# Variants of a minibinder against a Carnobacterium MmcQ/YjbR protein

The target was an MmcQ/YjbR family DNA-binding protein from Carnobacterium.

Target sequence: MKPEYQWIEKLIATLPGAEIVYKDAWQAFTFLIGGKIFAILGTSTGENLLTIKGDPARNEELKELYSDIIPGYHVNKTHWISAKLASPEIPQALLENSLEAAYFLVLGKLPKKVRAQFETEKD

Starting binder: SLSLEDQFKSRMMNLSLEDDATEEEKKMLAEVILFVAALTPKSRREAILLVLRRGKTRAAVRRVWRRLKRRWGKQVDANQ

The predicted pose of the binder on its target:
């Protein structure tokens, strides 16, 4: 991952059970909780798009507020948005909050047994 | 408008992200992507069109995958 985007790795490291896996077939870093992808960082075109799962109403609001936030690239356009990481208009804090929200959205849909293993890792 | 390759990647990615996709199914979808990428341009176009026409569900892609391997497996082996 490029040095200027290492803040993503640092954020993911704070999220219990979250994993980063590079998928060669997609030429992208994928971000997972309980085996389910909640975000994708594409690397294939030289432009890094951070694709994030989100609530449809919030996704529409973000796309209205930021021209550099677009409908999800190569994914479901209702449940996913894509943000240009090099954008000068998108605050990094907004992307951090969106990544955290995506993590919790997907975590909340996991089976209770799977969720429990992340709730018991307090030591 | 999306190119055929973009439509193909979108189809494979959306299927991989479905809530009930198994690990085996996600691995199979990735194998299809890599297989198609290794084809000659003409064969790749034909393979993509077959997937777009016949591979609208994960189960349907599994059936198409057998056809892809049967039809073009020797081409992919020869290119390696």
């Amino acid at each position: 991952m490029k040095p200027e985007y290492q803040w993503i790795e640092k954020l993911i490291a704070t999220l219990p059970g979250a994993e980063i896996v590079y998928k060669d077939a997609w030429q992208a870093f994928t971000f997972l909780i309980g085996g389910k992808i909640f975000a994708i960082l594409g690397t294939s075109t030289g432009e890094n798009l951070l694709t994030i799962k989100g609530d449809p109403a919030r996704n529409e609001e973000l796309k209205e507020l930021y021209s550099d936030i677009i409908p999800g690239y190569h994914v479901n356009k209702t449940h996913w948005i894509s943000a240009k990481l090099a954008s000068p208009e998108i605050p990094q804090a907004l992307l951090e909050n969106s990544l955290e929200a995506a993590y919790f959205l997907v975590l909340g849909k996991l089976p209770k047994k799977v969720r429990a293993q992340f709730e018991t890792e307090k030591d | 408008s999306l190119s055929l390759e973009d439509q193909f990647k979108s189809r494979m990615m959306n299927l991989s992200l479905e809530d009930d996709a198994t690990e085996e199914e996600k691995k199979m979808l990735a194998e299809v992507i890599l297989f198609v990428a290794a084809l000659t341009p003409k064969s790749r176009r034909e393979a993509i069109l077959l997937v777009l026409r016949r591979g609208k569900t994960r189960a349907a892609v599994r059936r198409v995958w057998r056809r892809l391997k049967r039809r073009w497996g020797k081409q992919v082996d020869a290119n390696q």

All structures and changes in binding described here came from computation, not from experiment.

## Helix 1 of the binder

The first variant changed Asp6 to Glu and came out ahead in the prediction. Asp6 had only grazed target His74, and the longer glutamate merely brushed that residue and target Tyr73. Elsewhere, binder Ser10 gained a hydrogen bond to the target's His74 backbone, and binder Leu17 reached target Trp26, so the benefit may have been indirect. This variant became the incumbent, the best design so far and the basis for the next mutation.

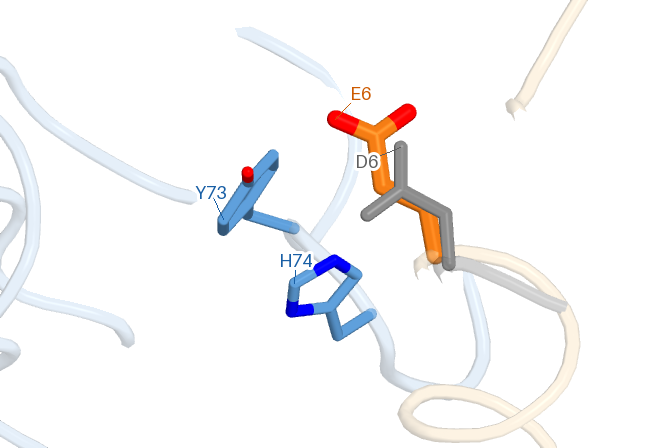
Asp6 to Glu, with the old side chain in gray, the new one in orange, and target Tyr73 and His74 in blue. Each close-up shows one of several predicted models, with close polar atoms joined by dashes; the text follows the consensus of the predictions, so the two can differ.

Mutating Leu17 to Glu was predicted to impair binding severely. Leucine had nestled against the target's Trp26, Ile37, Val75 and Trp80, whereas the variant could not be placed reliably. A carboxylate is costly to strip of water, and this hydrophobic patch probably offered little in return.

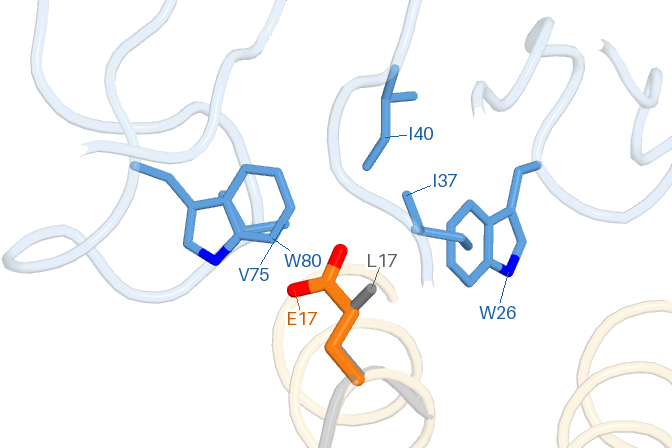
Leu17 to Glu, overlaid on the earlier pose, among target Trp26, Ile37, Val75 and Trp80.

With Lys9 to Met, the modelled interface improved greatly. Lysine had rested on target His74 and hydrogen-bonded to the backbone of target Trp26; methionine instead packed against that tryptophan. A flexible, nonpolar side chain beside the aromatic ring was apparently worth more than the hydrogen bond. Met9 joined Glu6 in the incumbent.

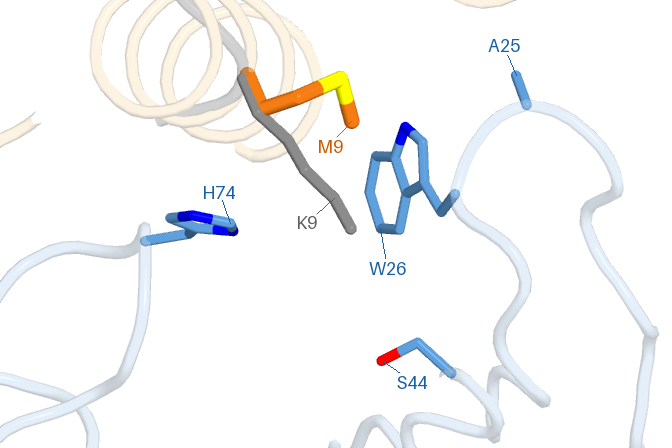
Lys9 to Met beside target Ala25, Trp26, Ser44 and His74.

## Both helices, opposite target Ala25 and Val75

The mutation Ile33 to Ala, in helix 2, ranked far lower than the incumbent. Isoleucine had covered target Ala25, and without it no dependable binding arrangement emerged. A lone methyl group was probably too short to maintain that hydrophobic contact.

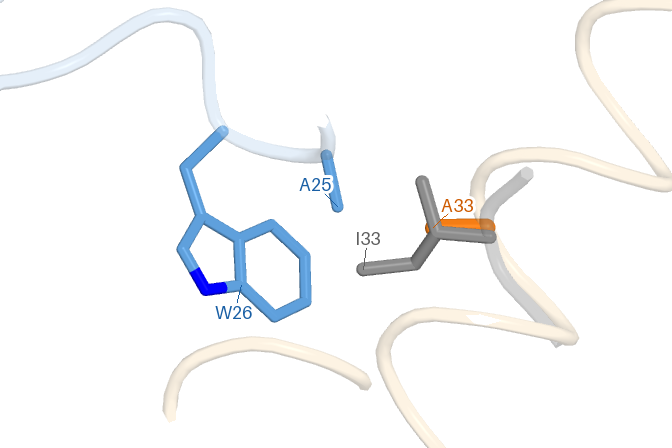
Ile33 to Ala opposite target Ala25 and Trp26.

Changing Asn14 to Gln, in helix 1, gave a variant that was inferior by the score. Glutamine still lay against target Val75 but lost asparagine's hydrogen bonds to the target backbone at His74 and Asn76. Binder Ser10 also lost its bond to target His74, and binder Leu17 its contact with target Trp80. Since both side chains end in an amide, the extra methylene likely put that group out of position.

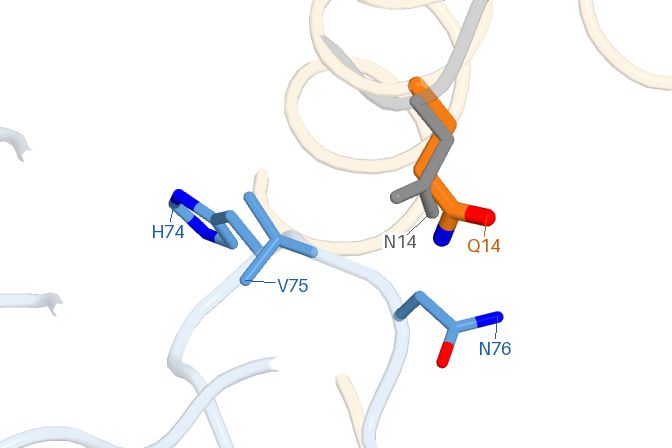
Asn14 to Gln alongside target His74, Val75 and Asn76.

In helix 2, Ala30 to Ile came out far behind in the prediction. Alanine had sat just within reach of target Lys23 and Ala25, while isoleucine pressed against target Ala25 and Trp26. The added contact did not help, perhaps because a bulky, branched group disturbed the seating of the helix.

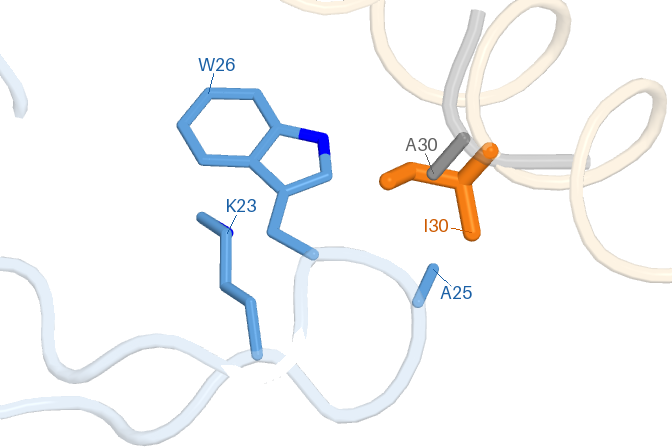
Ala30 to Ile near target Lys23, Ala25 and Trp26.

## Helix 1 at target Trp26 and His74

After the mutation of Met13 to Leu, the modelled interface deteriorated sharply. Methionine had spanned target Trp26, His74 and Val75; with leucine, the binder's placement became uncertain. Leucine is also hydrophobic but is shorter and branched, which suggested that shape mattered here.

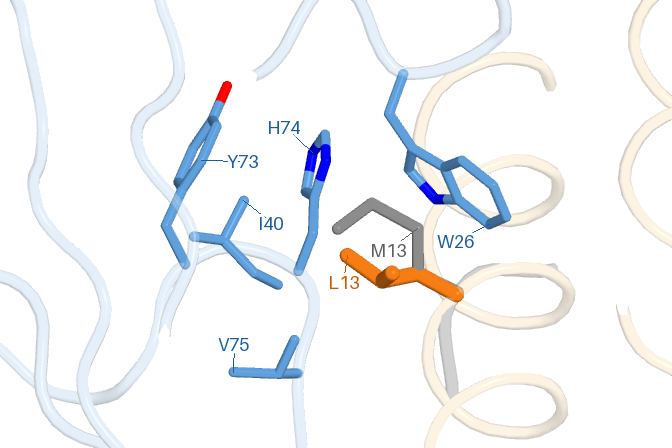
Met13 to Leu among target Trp26, Ile40, Tyr73, His74 and Val75.

The next variant returned Glu6 to Asp and ranked higher. Glutamate's glancing contacts with target Tyr73 and His74 gave way to a hydrogen bond with the histidine, although binder Asn14 lost its bond to that residue's backbone. The opposite mutation had been favored earlier, when the binder still had Lys9, so the preference may have depended on that neighbor or reflected variability in the predictions. The incumbent now carried Asp6 and Met9.

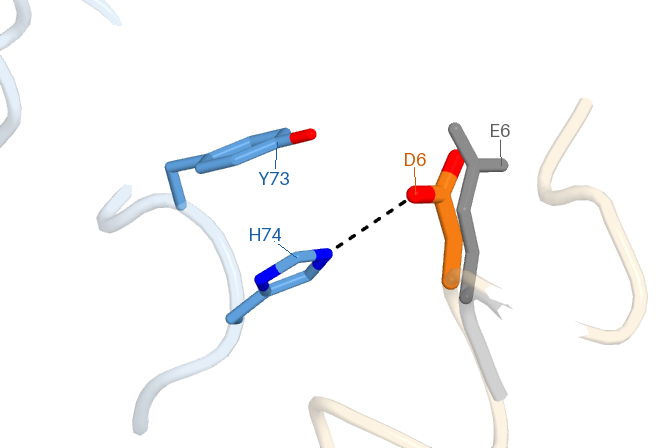
Glu6 to Asp next to target Tyr73 and His74.

Tried on this new incumbent, Met13 to Leu came out behind in the prediction, though less drastically than before. Leucine kept the contact with target Trp26 but traded target His74 for Val75, and binder Met9 no longer lay against the tryptophan. The branched side chain seemed to disturb its neighbor's packing as well as its own.

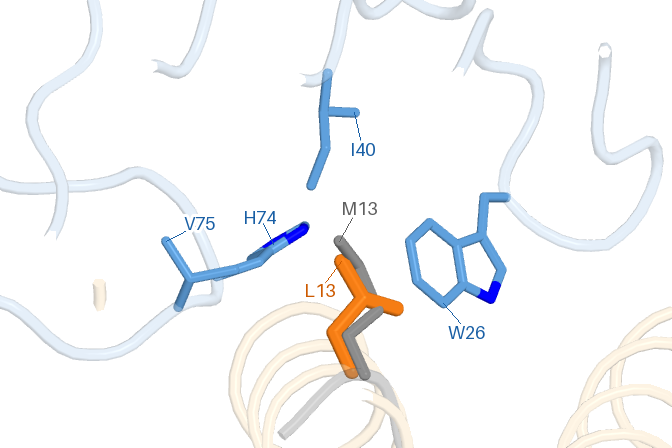
Met13 to Leu with target Trp26, Ile40, His74 and Val75.

A variant changing Met13 to Trp was far inferior by the score. The indole retained contact with target Trp26 and His74 and added target Ile40 and Val75. Around target Trp26, binder Met12 and Ile33 gained contact while binder Leu17 lost it. The large, rigid ring may have forced a poorer fit where slender methionine could adapt.

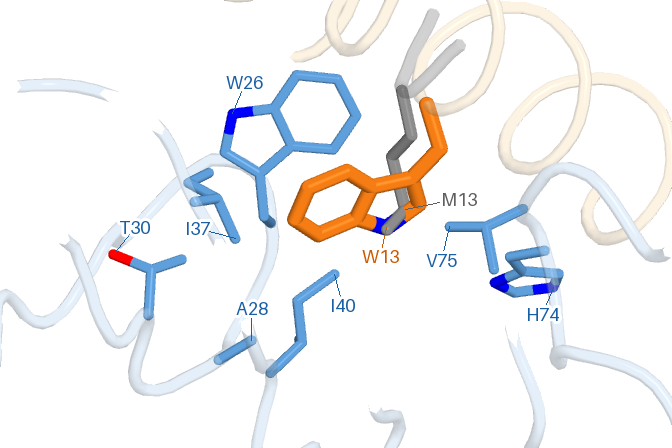
Met13 to Trp amid target Trp26, Ile40, His74 and Val75.

## Helix 2 at target Lys23, Ala25 and Trp26

Shortening Ile33 to Val was predicted to impair binding. Valine still met target Ala25 and also touched target Trp26, so the contacts did not explain the decline. Together with the larger loss for alanine, the result suggested that isoleucine's full nonpolar volume was useful.

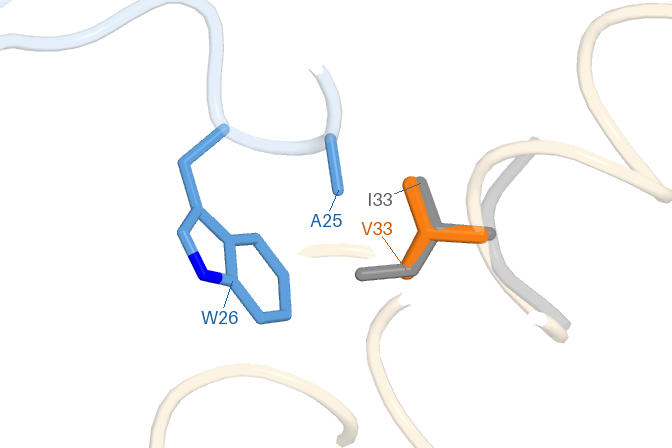
Ile33 to Val facing target Ala25 and Trp26.

The Ala30 to Phe variant ranked much lower. In place of alanine's faint contacts with target Lys23 and Ala25, the ring lay against target Lys23 and Trp26. As with isoleucine, a large hydrophobic group seemed a poor match for this spot.

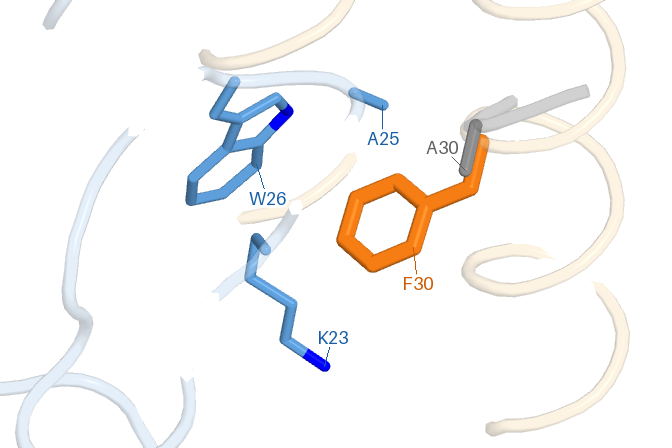
Ala30 to Phe beside target Lys23, Ala25 and Trp26.

## Across the binder's helices and loops

Back in helix 1, Asn14 to Phe made the modelled interface deteriorate greatly. Asparagine had leaned on target Val75 and hydrogen-bonded to the backbone of target Asn76, while the variant yielded no trustworthy complex. A phenyl ring cannot form that bond, and glutamine had also lost it, pointing to a need for a short, precisely placed polar group.

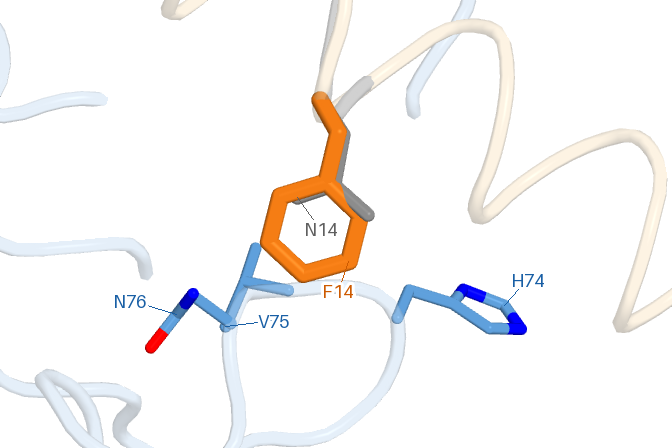
Asn14 to Phe, superimposed on the earlier pose, by target His74, Val75 and Asn76.

Combining Met13 to Ser in helix 1 with Leu34 to Met in helix 2 left the design far behind in the prediction. Met13 had contacted target Trp26 and His74, and Leu34 target Ala25, but the double mutant had no convincing position on the target. Small, polar serine plausibly gave up important packing, although the effects of the two mutations could not be separated.

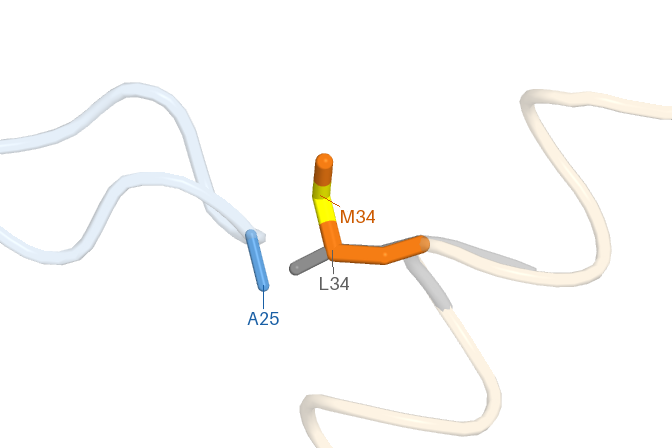
Leu34 to Met, overlaid on the earlier pose, opposite target Ala25.

A variant pairing Leu2 to Met, in the N-terminal loop, with Ala30 to Asp, in helix 2, was superior by the score. Neither residue at position 2 made lasting contact with the target. Asp30 turned alanine's marginal contacts into a salt bridge with target Lys23 and packing against target Ala25. A compact acid could suit a site beside lysine where bulky hydrophobic residues had not, but neither mutation was tested alone, so the gain belonged to the pair. Both entered the incumbent.

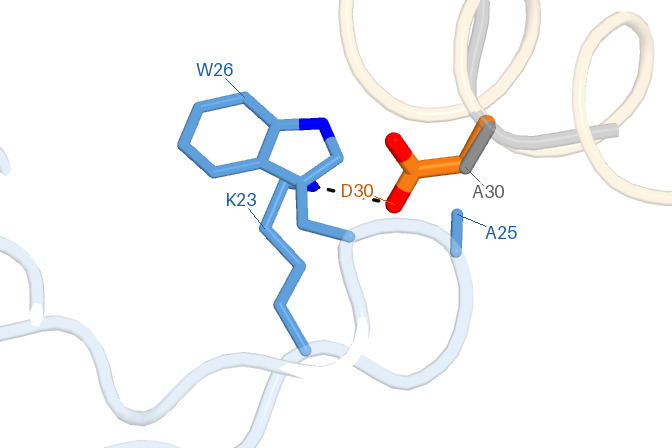
Ala30 to Asp with target Lys23, Ala25 and Trp26.

Together, Asp19 to Tyr in the loop between the helices and Ile33 to Lys in helix 2 ranked lower. Tyr19 preserved the hydrogen bond between its own backbone and target Lys36, packed against that lysine, and bonded to the backbone of target Lys109. Binder Lys26 gained a bond to the backbone of target Gly35, and Lys33 still touched target Ala25. Placing a charge at a hydrophobic contact may have outweighed these additions, but the paired mutations left the cause open.

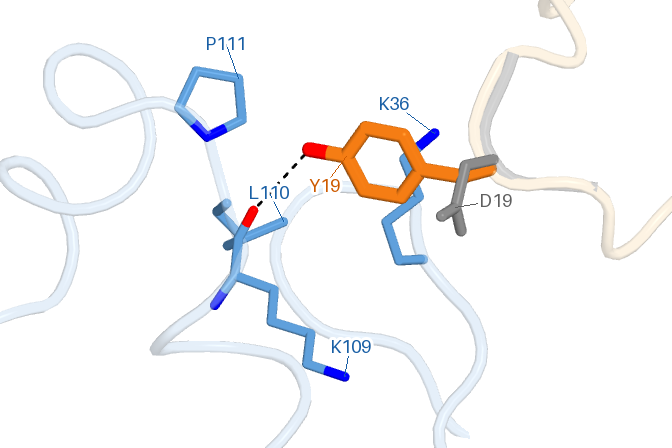
Asp19 to Tyr near target Lys36, Lys109, Leu110 and Pro111.

## The interface as a whole

The best design overall carried Leu2 to Met, Lys9 to Met and Ala30 to Asp, with position 6 back at aspartate. It ranked far higher than the start, and its interface was modelled with confidence.

Final binder: SMSLEDQFMSRMMNLSLEDDATEEEKKMLDEVILFVAALTPKSRREAILLVLRRGKTRAAVRRVWRRLKRRWGKQVDANQ

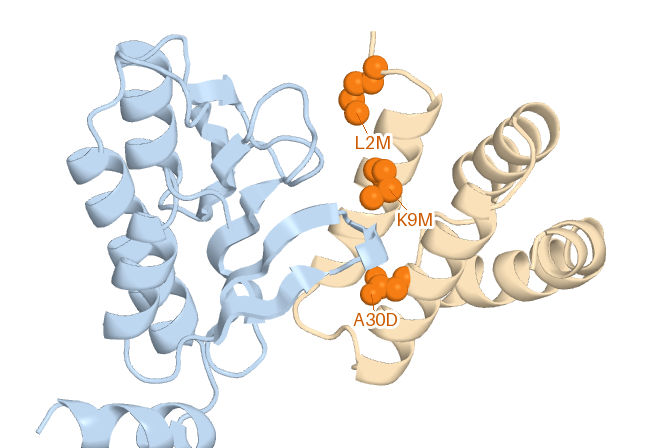
The final complex, with the target in pale blue, the binder in pale orange, and side chains that differ from the start as orange spheres.

The predictions favored a nonpolar face on binder helix 1: flexible methionines at positions 9 and 13 against target Trp26 and His74, and Leu17 on the patch formed by target Trp26, Ile37, Val75 and Trp80. Beside these, the binder's short polar Asp6, Ser10 and Asn14 supplied hydrogen bonds to the target loop from His74 to Asn76, though the preference at position 6 varied. On helix 2, the favored design covered target Ala25 with hydrophobic Ile33 and Leu34 and met target Lys23 with Asp30, which was only tested alongside Met2.

The predictions argued against an acid at binder position 17, a branched or bulky replacement at 13, a longer or aromatic residue at 14, a smaller one at 33, and large hydrophobic groups at 30. Several variants added contacts yet ranked lower, so matching shape and polarity appeared to matter more than touching more of the target.